Client: The target is a TPM domain-containing protein from the bacterium Vitreoscilla, and the sequence I have may be only one domain of it. The binder is a nanobody.
Target sequence: MHTTNRFQRLWRHATASHKKWQQQFPKSLLTRIETLIAASEPKHLGQIRVVIENNMPLSDVWANVSPRERAWQCFGELGVWDTEYNTGVLLYIGWSDRALEIVADRGIARQVDEQVWQKICQQLSQAFVAQQFETGTETALQQLTDVLQAHIPRDGSHIADNELSDEVVVR
Starting nanobody: DVQLVESGGGVVQPGGSLRLSCVASGYTSRIIAMGWYRQAPGKEREKVAHIASSGTTRYADSAKGRFTISRDESKNTVYLQMNSLRPEDTAAYYCRAFVMEDLDDYWGQGTLVTVSS

Predicted structure:
Amino acid sequence: MHTTNRFQRLWRHATASHKKWQQQFPKSLLTRIETLIAASEPKHLGQIRVVIENNMPLSDVWANVSPRERAWQCFGELGVWDTEYNTGVLLYIGWSDRALEIVADRGIARQVDEQVWQKICQQLSQAFVAQQFETGTETALQQLTDVLQAHIPRDGSHIADNELSDEVVVR
Amino acid sequence: DVQLVESGGGVVQPGGSLRLSCVASGYTSRIIAMGWYRQAPGKEREKVAHIASSGTTRYADSAKGRFTISRDESKNTVYLQMNSLRPEDTAAYYCRAFVMEDLDDYWGQGTLVTVSS
């Protein structure tokens, strides 16, 4: 049952299994994601953050905060908006809502249509249904890298430092 | 159009305190985060602190322990309480805001803080 009312969603978030979610996103996968982000950075001006969240705060669930709004909250909290060229991008994985969101700052949003992000999220969702969490996530990060490289490649006159942590945020 | 208006700057002796205010208006979408930056004469602009709509705060190392960022949600006002001020804190202080799904980068006009005996 997908979330159809506030109480059903609240129950899902309140009872989310920490053990099962950790089995799907083990430390080795988190480390691999961080490595892929670091390898992506030299190819473009973008700054990638990944948030993987078992459940959002119950007060936010009660307030009917959507997965996309939660992604924007994380974007703000982690300072993804605060880069020199406004080229931060966040991949949000909301486990309890079965939600995948990509939210991008202004320097990317001017050039990349929202449907591009939606296609990446759809492909990742299909991989998750097929229990391919590692390969699906790696593919999504490569696709994200390809988009950033195509639209905001490095300026030959400036090498941007890593402005954001590559660390995956696990909640 | 979104406008950010800073106030509270001034001249203060070393060890003193100032409280900066930034009032946001004209936004049509949610403000995701607001922050304070500063630029001293002859130096590049640097981050001081930011506060997200959730209330989460982050500080630059130079500000930790001395500065506190806070928000009054009812007035969309962000404050920077600056304590134990030092001469190296002398700078123009700027407010910055990120508005959800807005392509513009919003900055205030700046307020001057001078720390001298």
């Amino acid at each position: 049952m997908h979330t159809t009312n506030r109480f059903q969603r609240l129950w899902r978030h309140a009872t989310a299994s920490h053990k099962k979610w950790q089995q799907q996103f083990p430390k080795s996968l988190l480390t691999r994601i961080e490595t892929l982000i670091a390898a992506s950075e030299p190819k473009h001006l973008g700054q990638i953050r990944v948030v993987i969240e078992n459940n959002m705060p119950l007060s936010d669930v009660w307030a009917n905060v959507s997965p996309r709004e939660r992604a924007w909250q994380c974007f703000g909290e982690l300072g993804v908006w605060d880069t020199e060229y406004n080229t931060g991008v966040l991949l949000y994985i909301g486990w309890s809502d079965r939600a995948l969101e990509i939210v991008a700052d202004r320097g990317i949003a001017r050039q990349v249509d929202e449907q591009v992000w939606q296609k990446i999220c759809q492909q990742l969702s299909q991989a998750f249904v097929a229990q391919q969490f590692e390969t699906g996530t790696e593919t999504a990060l490569q696709q994200l890298t390809d988009v950033l490289q195509a639209h905001i490649p490095r300026d030959g006159s400036h090498i941007a430092d890593n402005e954001l942590s590559d660390e995956v945020v696990v909640r | 159009d979104v406008q950010l208006v800073e106030s509270g700057g001034g001249v203060v002796q070393p060890g003193g305190s100032l409280r900066l205010s930034c009032v946001a208006s004209g936004y049509t979408s949610r403000i995701i985060a607001m922050g304070w930056y500063r630029q001293a004469p002859g130096k590049e602009r640097e981050k001081v602190a930011h506060i997200a709509s959730s209330g989460t705060t982050r500080y630059a190392d130079s500000a930790k322990g001395r500065f506190t960022i806070s928000r009054d949600e009812s007035k969309n006002t962000v404050y920077l309480q600056m304590n134990s001020l030092r001469p190296e804190d002398t700078a123009a202080y700027y407010c910055r805001a990120f508005v959800m799904e807005d392509l513009d980068d919003y900055w205030g006009q700046g307020t001057l803080v001078t720390v001298s005996s």
What does the site look like?

Consultant: Numbering first: residues are counted straight along each chain shown, not by an antibody scheme. The target's site is mostly helical, with Trp72, Gln73, Phe75, Gly76, Glu77, Leu78, Ala109 and Arg110. Arg49 and Ala104 come from strands, and loops supply Gly79, Trp81, Asp82, Asp105 and Arg106. So there is an aromatic patch, Trp72, Phe75 and Trp81, with acidic and basic residues around it. The nanobody meets the patch with Ile32 and Ala33 of CDR1 and Phe98 and Met100 of CDR3. Its Arg96 pairs with the target's Asp82, its Asp105 with the target's Arg106, and its CDR2 lies along Glu77. All of this is computed: the structures and the outcomes below are model predictions, and no experiment has checked them.

Client: The first trial changes two CDR3 residues that face the aromatic patch. Is Phe98Tyr + Met100Lys expected to be affinity-enhancing or affinity-reducing?

Consultant: Expected to be enhancing, by a large margin, so both swaps enter the template. Phe98 touches Trp72, Phe75, Trp81 and Arg106. Tyr98 gives up Trp72 but reaches the target's Asp105, with a hydrogen bond. Residue 100 rests on Trp72 before and after. One inference is that the new residues add polar character without leaving the patch, but the trial can't say which swap matters more.

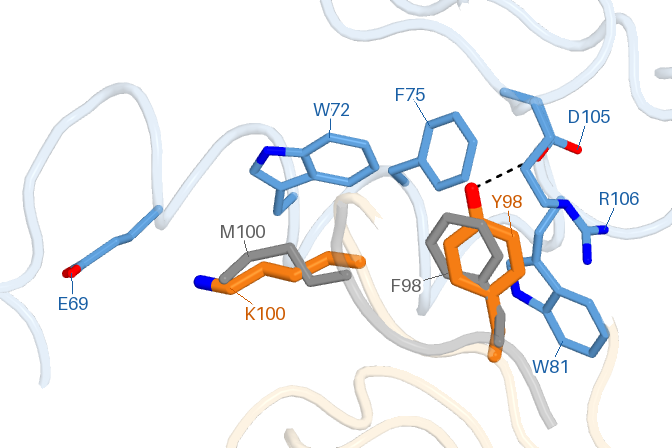
Phe98Tyr + Met100Lys beside target residues Trp72, Phe75, Trp81, Asp105 and Arg106, with the old side chains in gray, the new ones in orange and the target in blue. These views use one predicted model apiece and draw its polar contacts as dashes; the description keeps to bonds found in a majority of the models.

Client: Now the same two positions, both made small and polar. What's Tyr98Ser + Lys100Ser likely to do to binding?

Consultant: Likely diminish it, and severely in the model, so the template keeps Tyr98 and Lys100. Ser98 is left with only a faint contact to Trp81, losing Phe75, Asp105 and Arg106. Ser100 still lies against Trp72. Serine is probably too small to cover the aromatic surface that Tyr98 covers, though the two swaps are not separated here.

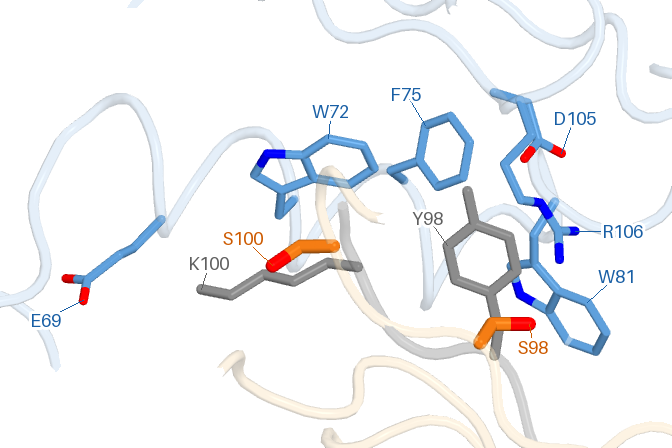
Tyr98Ser + Lys100Ser, shown with target residues Trp72, Phe75, Trp81, Asp105 and Arg106.

Client: Turning to CDR2, where Ser54 sits against the target's Glu77, I'm planning to introduce Ser54Thr. What happens to binding?

Consultant: Binding increases, according to the prediction, by a clear but not dramatic step, and Thr54 joins the template. Ser54 touches Glu77 and hydrogen-bonds to it. Thr54 keeps both contacts and also touches Gln73. The likely reason is size: threonine has the same hydroxyl plus a methyl group, which gives it a little more surface to offer.

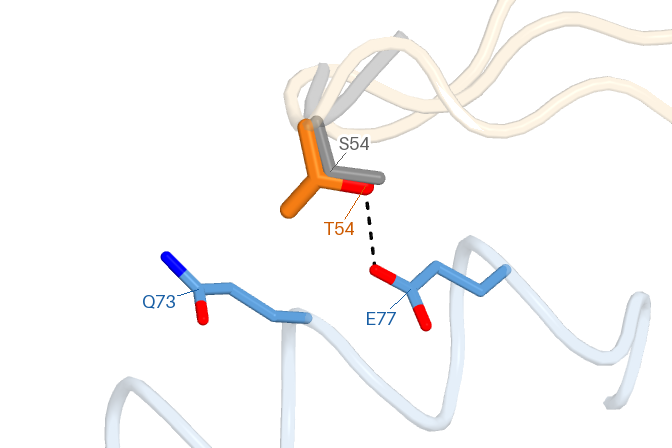
Ser54Thr next to target residues Gln73 and Glu77.

Client: The next trial pairs a CDR2 swap with another at 98. Compared with the template, does the His50Val + Tyr98His version have improved binding to the target?

Consultant: No, predicted binding has declined, and by a lot; His50 and Tyr98 stay. The side chain of His50 hydrogen-bonds to the backbone of Gly76 and Glu77 and touches Trp81. Val50 keeps only Trp81. His98 is likewise reduced to Trp81, without Phe75, Asp105 or Arg106. Valine's side chain can't hydrogen-bond, which may be part of the cost, but the swaps came together and the blame can't be divided.

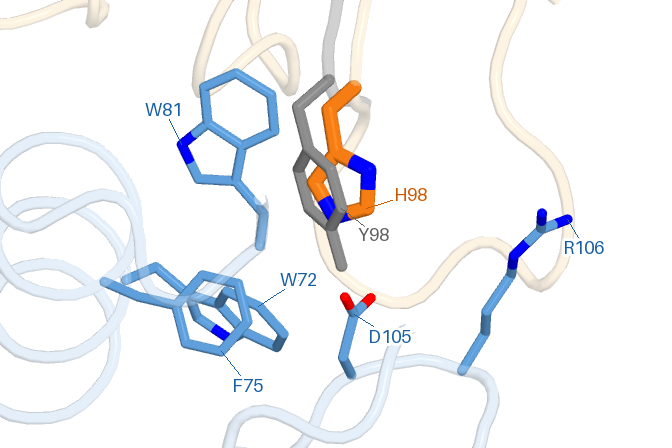
Tyr98His, with target residues Trp72, Phe75, Trp81, Asp105 and Arg106 drawn.

Client: Answer with up, down or flat: how does the Ile32Leu + Thr54Tyr variant, one swap in CDR1 and one in CDR2, affect binding?

Consultant: Down, and steeply, in the model. The template still has Ile32 and Thr54. Ile32 touches Trp72, Phe75 and Gly76, while Leu32 holds only Trp72. Thr54 both touches and hydrogen-bonds to Glu77; Tyr54 makes its contacts with Gln73 instead. Tyrosine may simply be too large to stay on Glu77 from here, though Leu32 could share the blame.

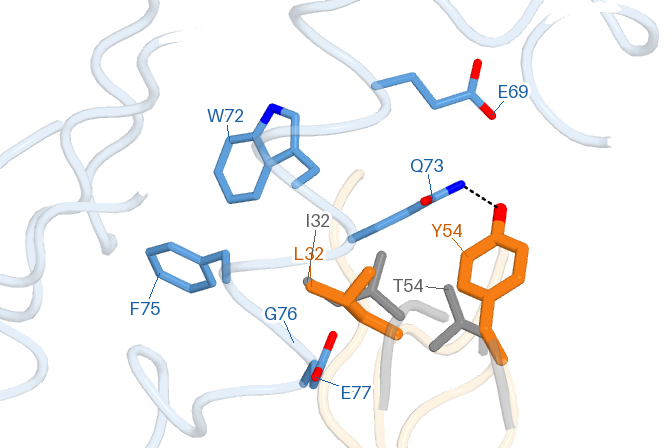
Thr54Tyr + Ile32Leu near target residues Trp72, Gln73, Phe75, Gly76 and Glu77.

Client: Ala52 is a small CDR2 residue resting on Glu77. Verdict on Ala52His + Tyr98Met?

Consultant: Detrimental, strongly so by prediction, and neither swap is kept. The model no longer settles on a reliable placement for the nanobody, so there are no new contacts worth reading. What is put at risk is Ala52's contact with Glu77 and all that Tyr98 does at Phe75, Trp81, Asp105 and Arg106. Histidine is much bulkier than alanine, and crowding at 52 is a reasonable suspicion, but this pair can't prove it.

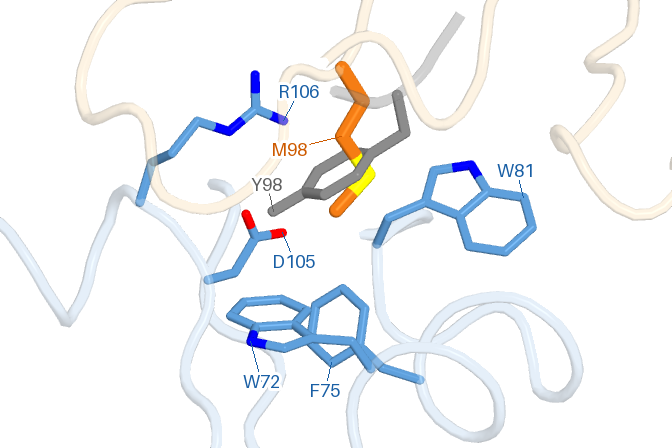
Tyr98Met, shown with target residues Trp72, Phe75, Trp81, Asp105 and Arg106.

Client: Here two arginines go at once, one in CDR2 and one in CDR3. Is Arg58Ile + Arg96Gly expected to be affinity-enhancing or affinity-reducing?

Consultant: Expected to be reducing, plainly though not among the heaviest losses, so both arginines remain. The side chain of Arg58 hydrogen-bonds to the backbone of Leu78 and rests on that residue; Ile58 only grazes Glu77, Leu78 and Gly79. Arg96 touches Trp81 and forms a salt bridge with Asp82, and Gly96 has no lasting contact at all. The lost charge pairing with Asp82 probably matters, but the two losses are not told apart.

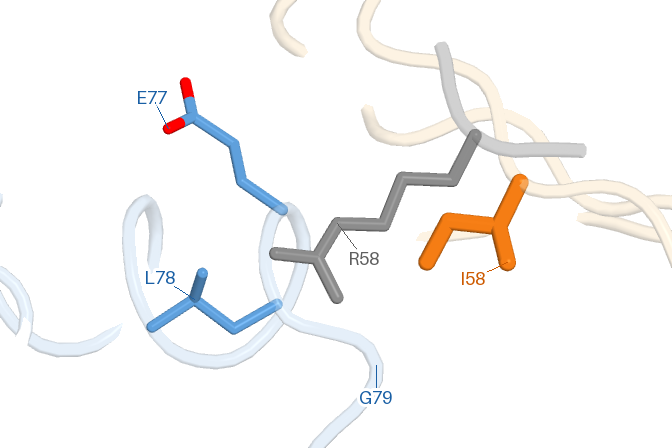
Arg58Ile beside target residues Glu77, Leu78 and Gly79.

Client: Back to CDR1, with a second swap at 98. What's Ile32Leu + Tyr98Phe likely to do to binding?

Consultant: Likely nothing; the prediction is about level, and the template is unchanged. Leu32 keeps Trp72 and Gly76 but loses Phe75. Phe98 keeps Phe75, Trp81 and Arg106 and gives up the hydrogen bond to the target's Asp105. All the side chains involved are sizeable and largely hydrophobic, which may be why little changes. It also suggests that the hydrogen bond isn't essential, unless one swap is masking the other.

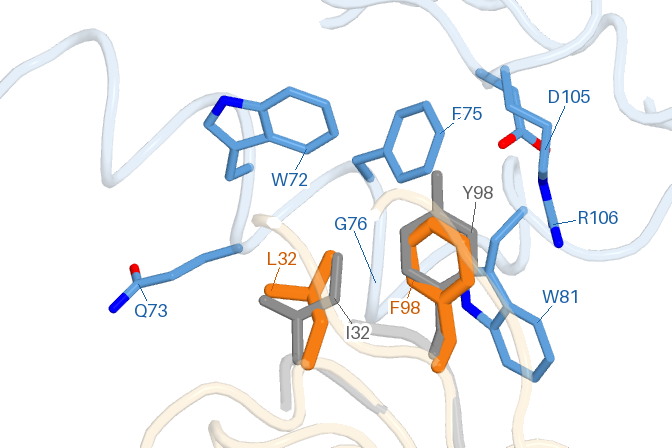
Tyr98Phe + Ile32Leu against target residues Trp72, Phe75, Gly76, Trp81, Asp105 and Arg106.

Client: Near the end of CDR3, Asp104 could become one carbon longer. I'm planning to introduce Asp104Glu. What happens to binding?

Consultant: Binding stays put in the model, and Asp104 is retained. The contact here is a hydrogen bond from the nanobody's own backbone at 104 to the target's Arg106, and it is present with either residue. Since the side chain isn't making that bond, and the negative charge is the same, a level result is unsurprising.

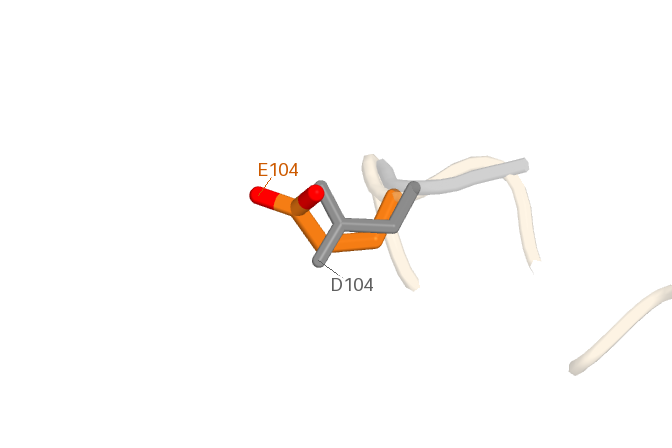
Asp104Glu, where no target residue lies close enough to be drawn.

Client: This trial tests position 98 alone. Compared with the template, does the Tyr98Val version have improved binding to the target?

Consultant: No, predicted binding is on a par, and Tyr98 stays. That is surprising, because Val98 touches only Trp81, where Tyr98 also reaches Phe75, Asp105 and Arg106 and makes a hydrogen bond. The contacts don't explain the tie. It does warn against reading Tyr98's contact list as a measure of its worth.

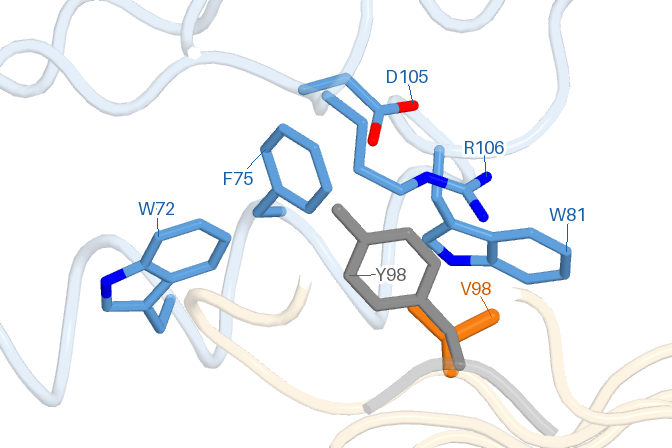
Tyr98Val with target residues Trp72, Phe75, Trp81, Asp105 and Arg106.

Client: And the largest aromatic at the same place? Answer with up, down or flat: how does the Tyr98Trp variant affect binding?

Consultant: Down, by a wide margin in the prediction, so Tyr98 holds its place. Trp98 does touch Trp72, Phe75, Trp81 and the target's Asp105, but it loses the hydrogen bond and the contact with Arg106. Elsewhere, Arg58 comes off Leu78. Tryptophan's extra bulk may disturb the fit around it; this swap was made alone, so the loss does belong to it.

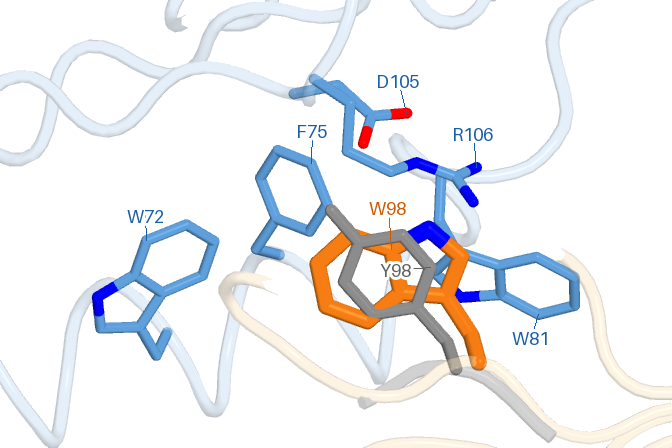
Tyr98Trp among target residues Trp72, Phe75, Trp81, Asp105 and Arg106.

Client: Next, a polar CDR1 residue together with a positive charge at 98. Verdict on Ala33Ser + Tyr98Arg?

Consultant: Detrimental, and heavily so in the model; Ala33 and Tyr98 are kept. Ser33 stays on Trp81 and even adds a hydrogen bond to it. Arg98 forms a salt bridge with the target's Asp105, but it lies close to Arg106, which is also positive, and it loses Phe75. His50 loses its hydrogen bond to the backbone of Glu77 as well. Repulsion between the two arginines is a plausible cause, though Ser33 can't be cleared.

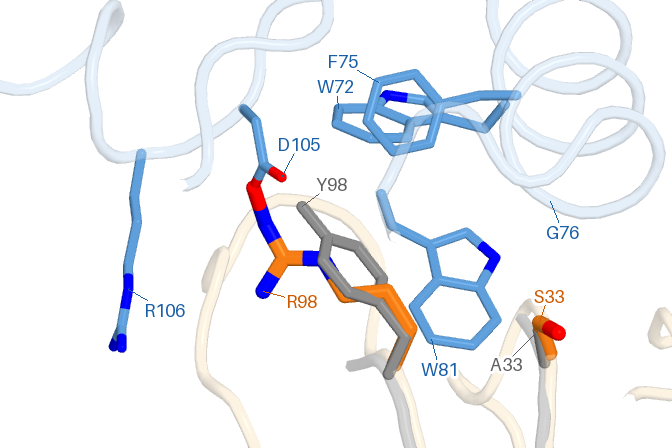
Tyr98Arg + Ala33Ser close to target residues Trp72, Phe75, Gly76, Trp81, Asp105 and Arg106.

Client: The nanobody's own Asp105 closes CDR3. Is Asp105Pro expected to be affinity-enhancing or affinity-reducing?

Consultant: Expected to be reducing, by a large amount, so the template keeps its Asp105. That residue forms a salt bridge with the target's Arg106, and Pro105 scarcely meets it. Tyr37 also loses its packing against Asp82, and His50 its hydrogen bond to the backbone of Glu77. Proline has no charge to offer an arginine, which is probably a main part of the loss.

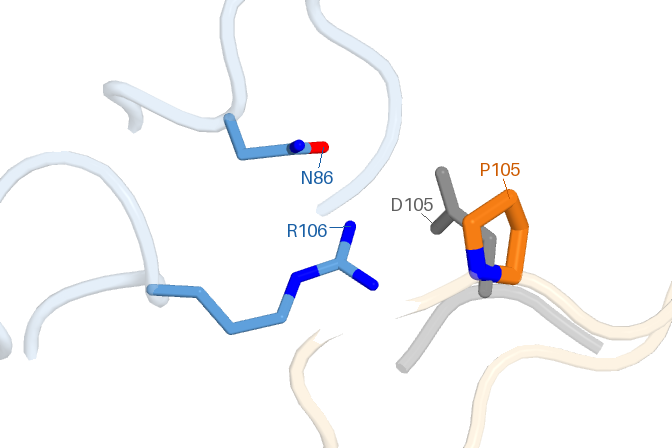
Asp105Pro beside target residues Asn86 and Arg106.

Client: The next pair joins a CDR2 residue on Glu77 to a CDR3 residue with no steady contact. What's Thr56Val + Val99Asp likely to do to binding?

Consultant: Likely enhance it, by a clear step in the prediction, and both swaps are carried forward. The contacts account for little of this. Val56 still rests on Glu77 but loses the hydrogen bond that Thr56 makes there, and residue 99 has no steady contact before or after. The one visible gain is a hydrogen bond from the backbone of Leu103 to Arg106. Which swap helps, or whether both are needed, is open.

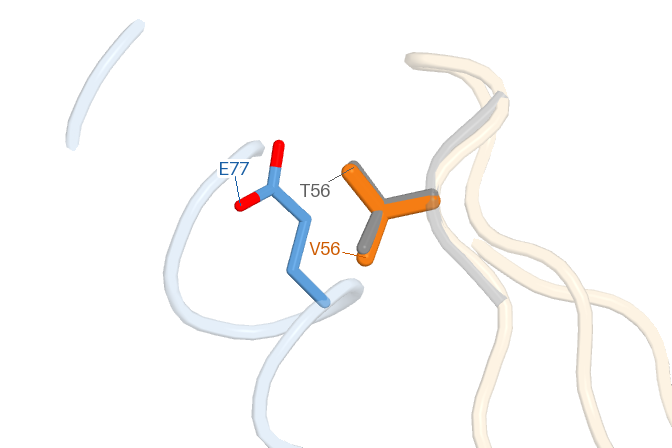
Thr56Val next to target residue Glu77.

Client: In this template, Asp104 forms salt bridges with the target's Arg106 and Arg110. I'm planning to introduce Asp104Ser. What happens to binding?

Consultant: Binding stays put, as far as the model can tell, and Asp104 remains. Ser104 hardly meets either arginine, so a loss would have been a fair guess. Perhaps the neighboring Asp105, which has its own salt bridge with Arg106, covers for it. With Asp104Glu also level, position 104 looks forgiving.

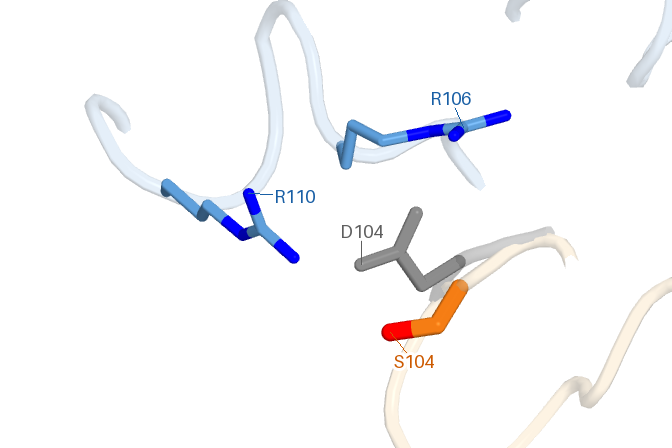
Asp104Ser near target residues Arg106 and Arg110.

Client: Position 52 again, this time with nothing else changed. Compared with the template, does the Ala52Trp version have improved binding to the target?

Consultant: No, predicted binding has declined drastically, and Ala52 stays. As with Ala52His + Tyr98Met, the model finds no dependable placement, so there are no contacts to compare. Ala52 sits directly on Glu77, and a side chain as large as tryptophan probably has no room there. This trial ties the loss to position 52 and makes His52 a stronger suspect in the earlier pair.

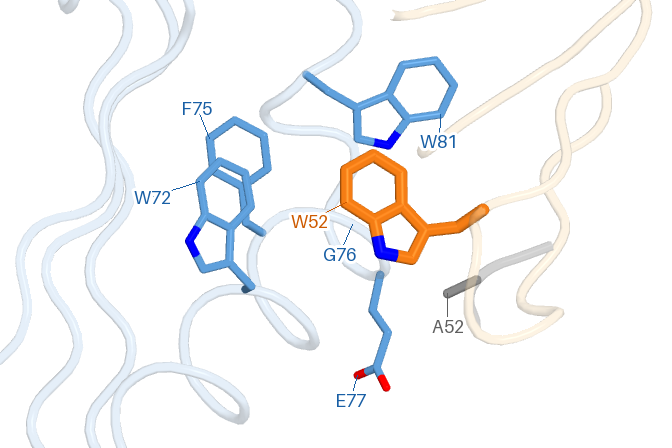
Ala52Trp with target residues Trp72, Phe75, Gly76, Glu77 and Trp81.

Client: Where does that leave the template?

Consultant: The best design overall is the one formed at Thr56Val + Val99Asp. It differs from the start by Ser54Thr, Thr56Val, Phe98Tyr, Val99Asp and Met100Lys, and is predicted to bind far better than the start.
Final nanobody: DVQLVESGGGVVQPGGSLRLSCVASGYTSRIIAMGWYRQAPGKEREKVAHIASTGVTRYADSAKGRFTISRDESKNTVYLQMNSLRPEDTAAYYCRAYDKEDLDDYWGQGTLVTVSS

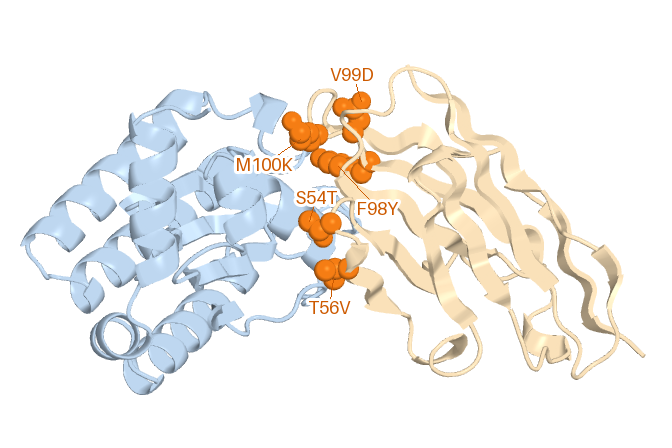
The whole final complex, with the target in pale blue, the nanobody in pale orange and the side chains that differ from the start as orange spheres.

Client: So what does this target want from a binder?

Consultant: The predictions favor a medium-sized, mainly hydrophobic residue at 98, over Trp81. Tyrosine and valine are level there, and phenylalanine is too when paired with Ile32Leu. Tryptophan is too much, and serine, histidine, methionine and arginine all appear in losing pairs. At 100, lysine over Trp72 is a sensible choice, though its gain came jointly with Tyr98.

Along Glu77, they favor small residues: alanine at 52, where bulk is the clearest thing to avoid, and threonine at 54, the one gain that belongs to a single swap. Val56 and Asp99 are best kept as a pair, since their effects were never separated.

For charge, they favor an acid at 105 facing the target's Arg106, while 104 tolerates change. Arg96 facing Asp82 and Arg58 at Leu78 are worth keeping, though they were only removed together. His50, which hydrogen-bonds to the target's backbone, also looks worth keeping, with the same caution because it was only changed alongside 98. Finally, contact lists are a guide and not a verdict: Tyr98Val and Asp104Ser both lose contacts at no predicted cost.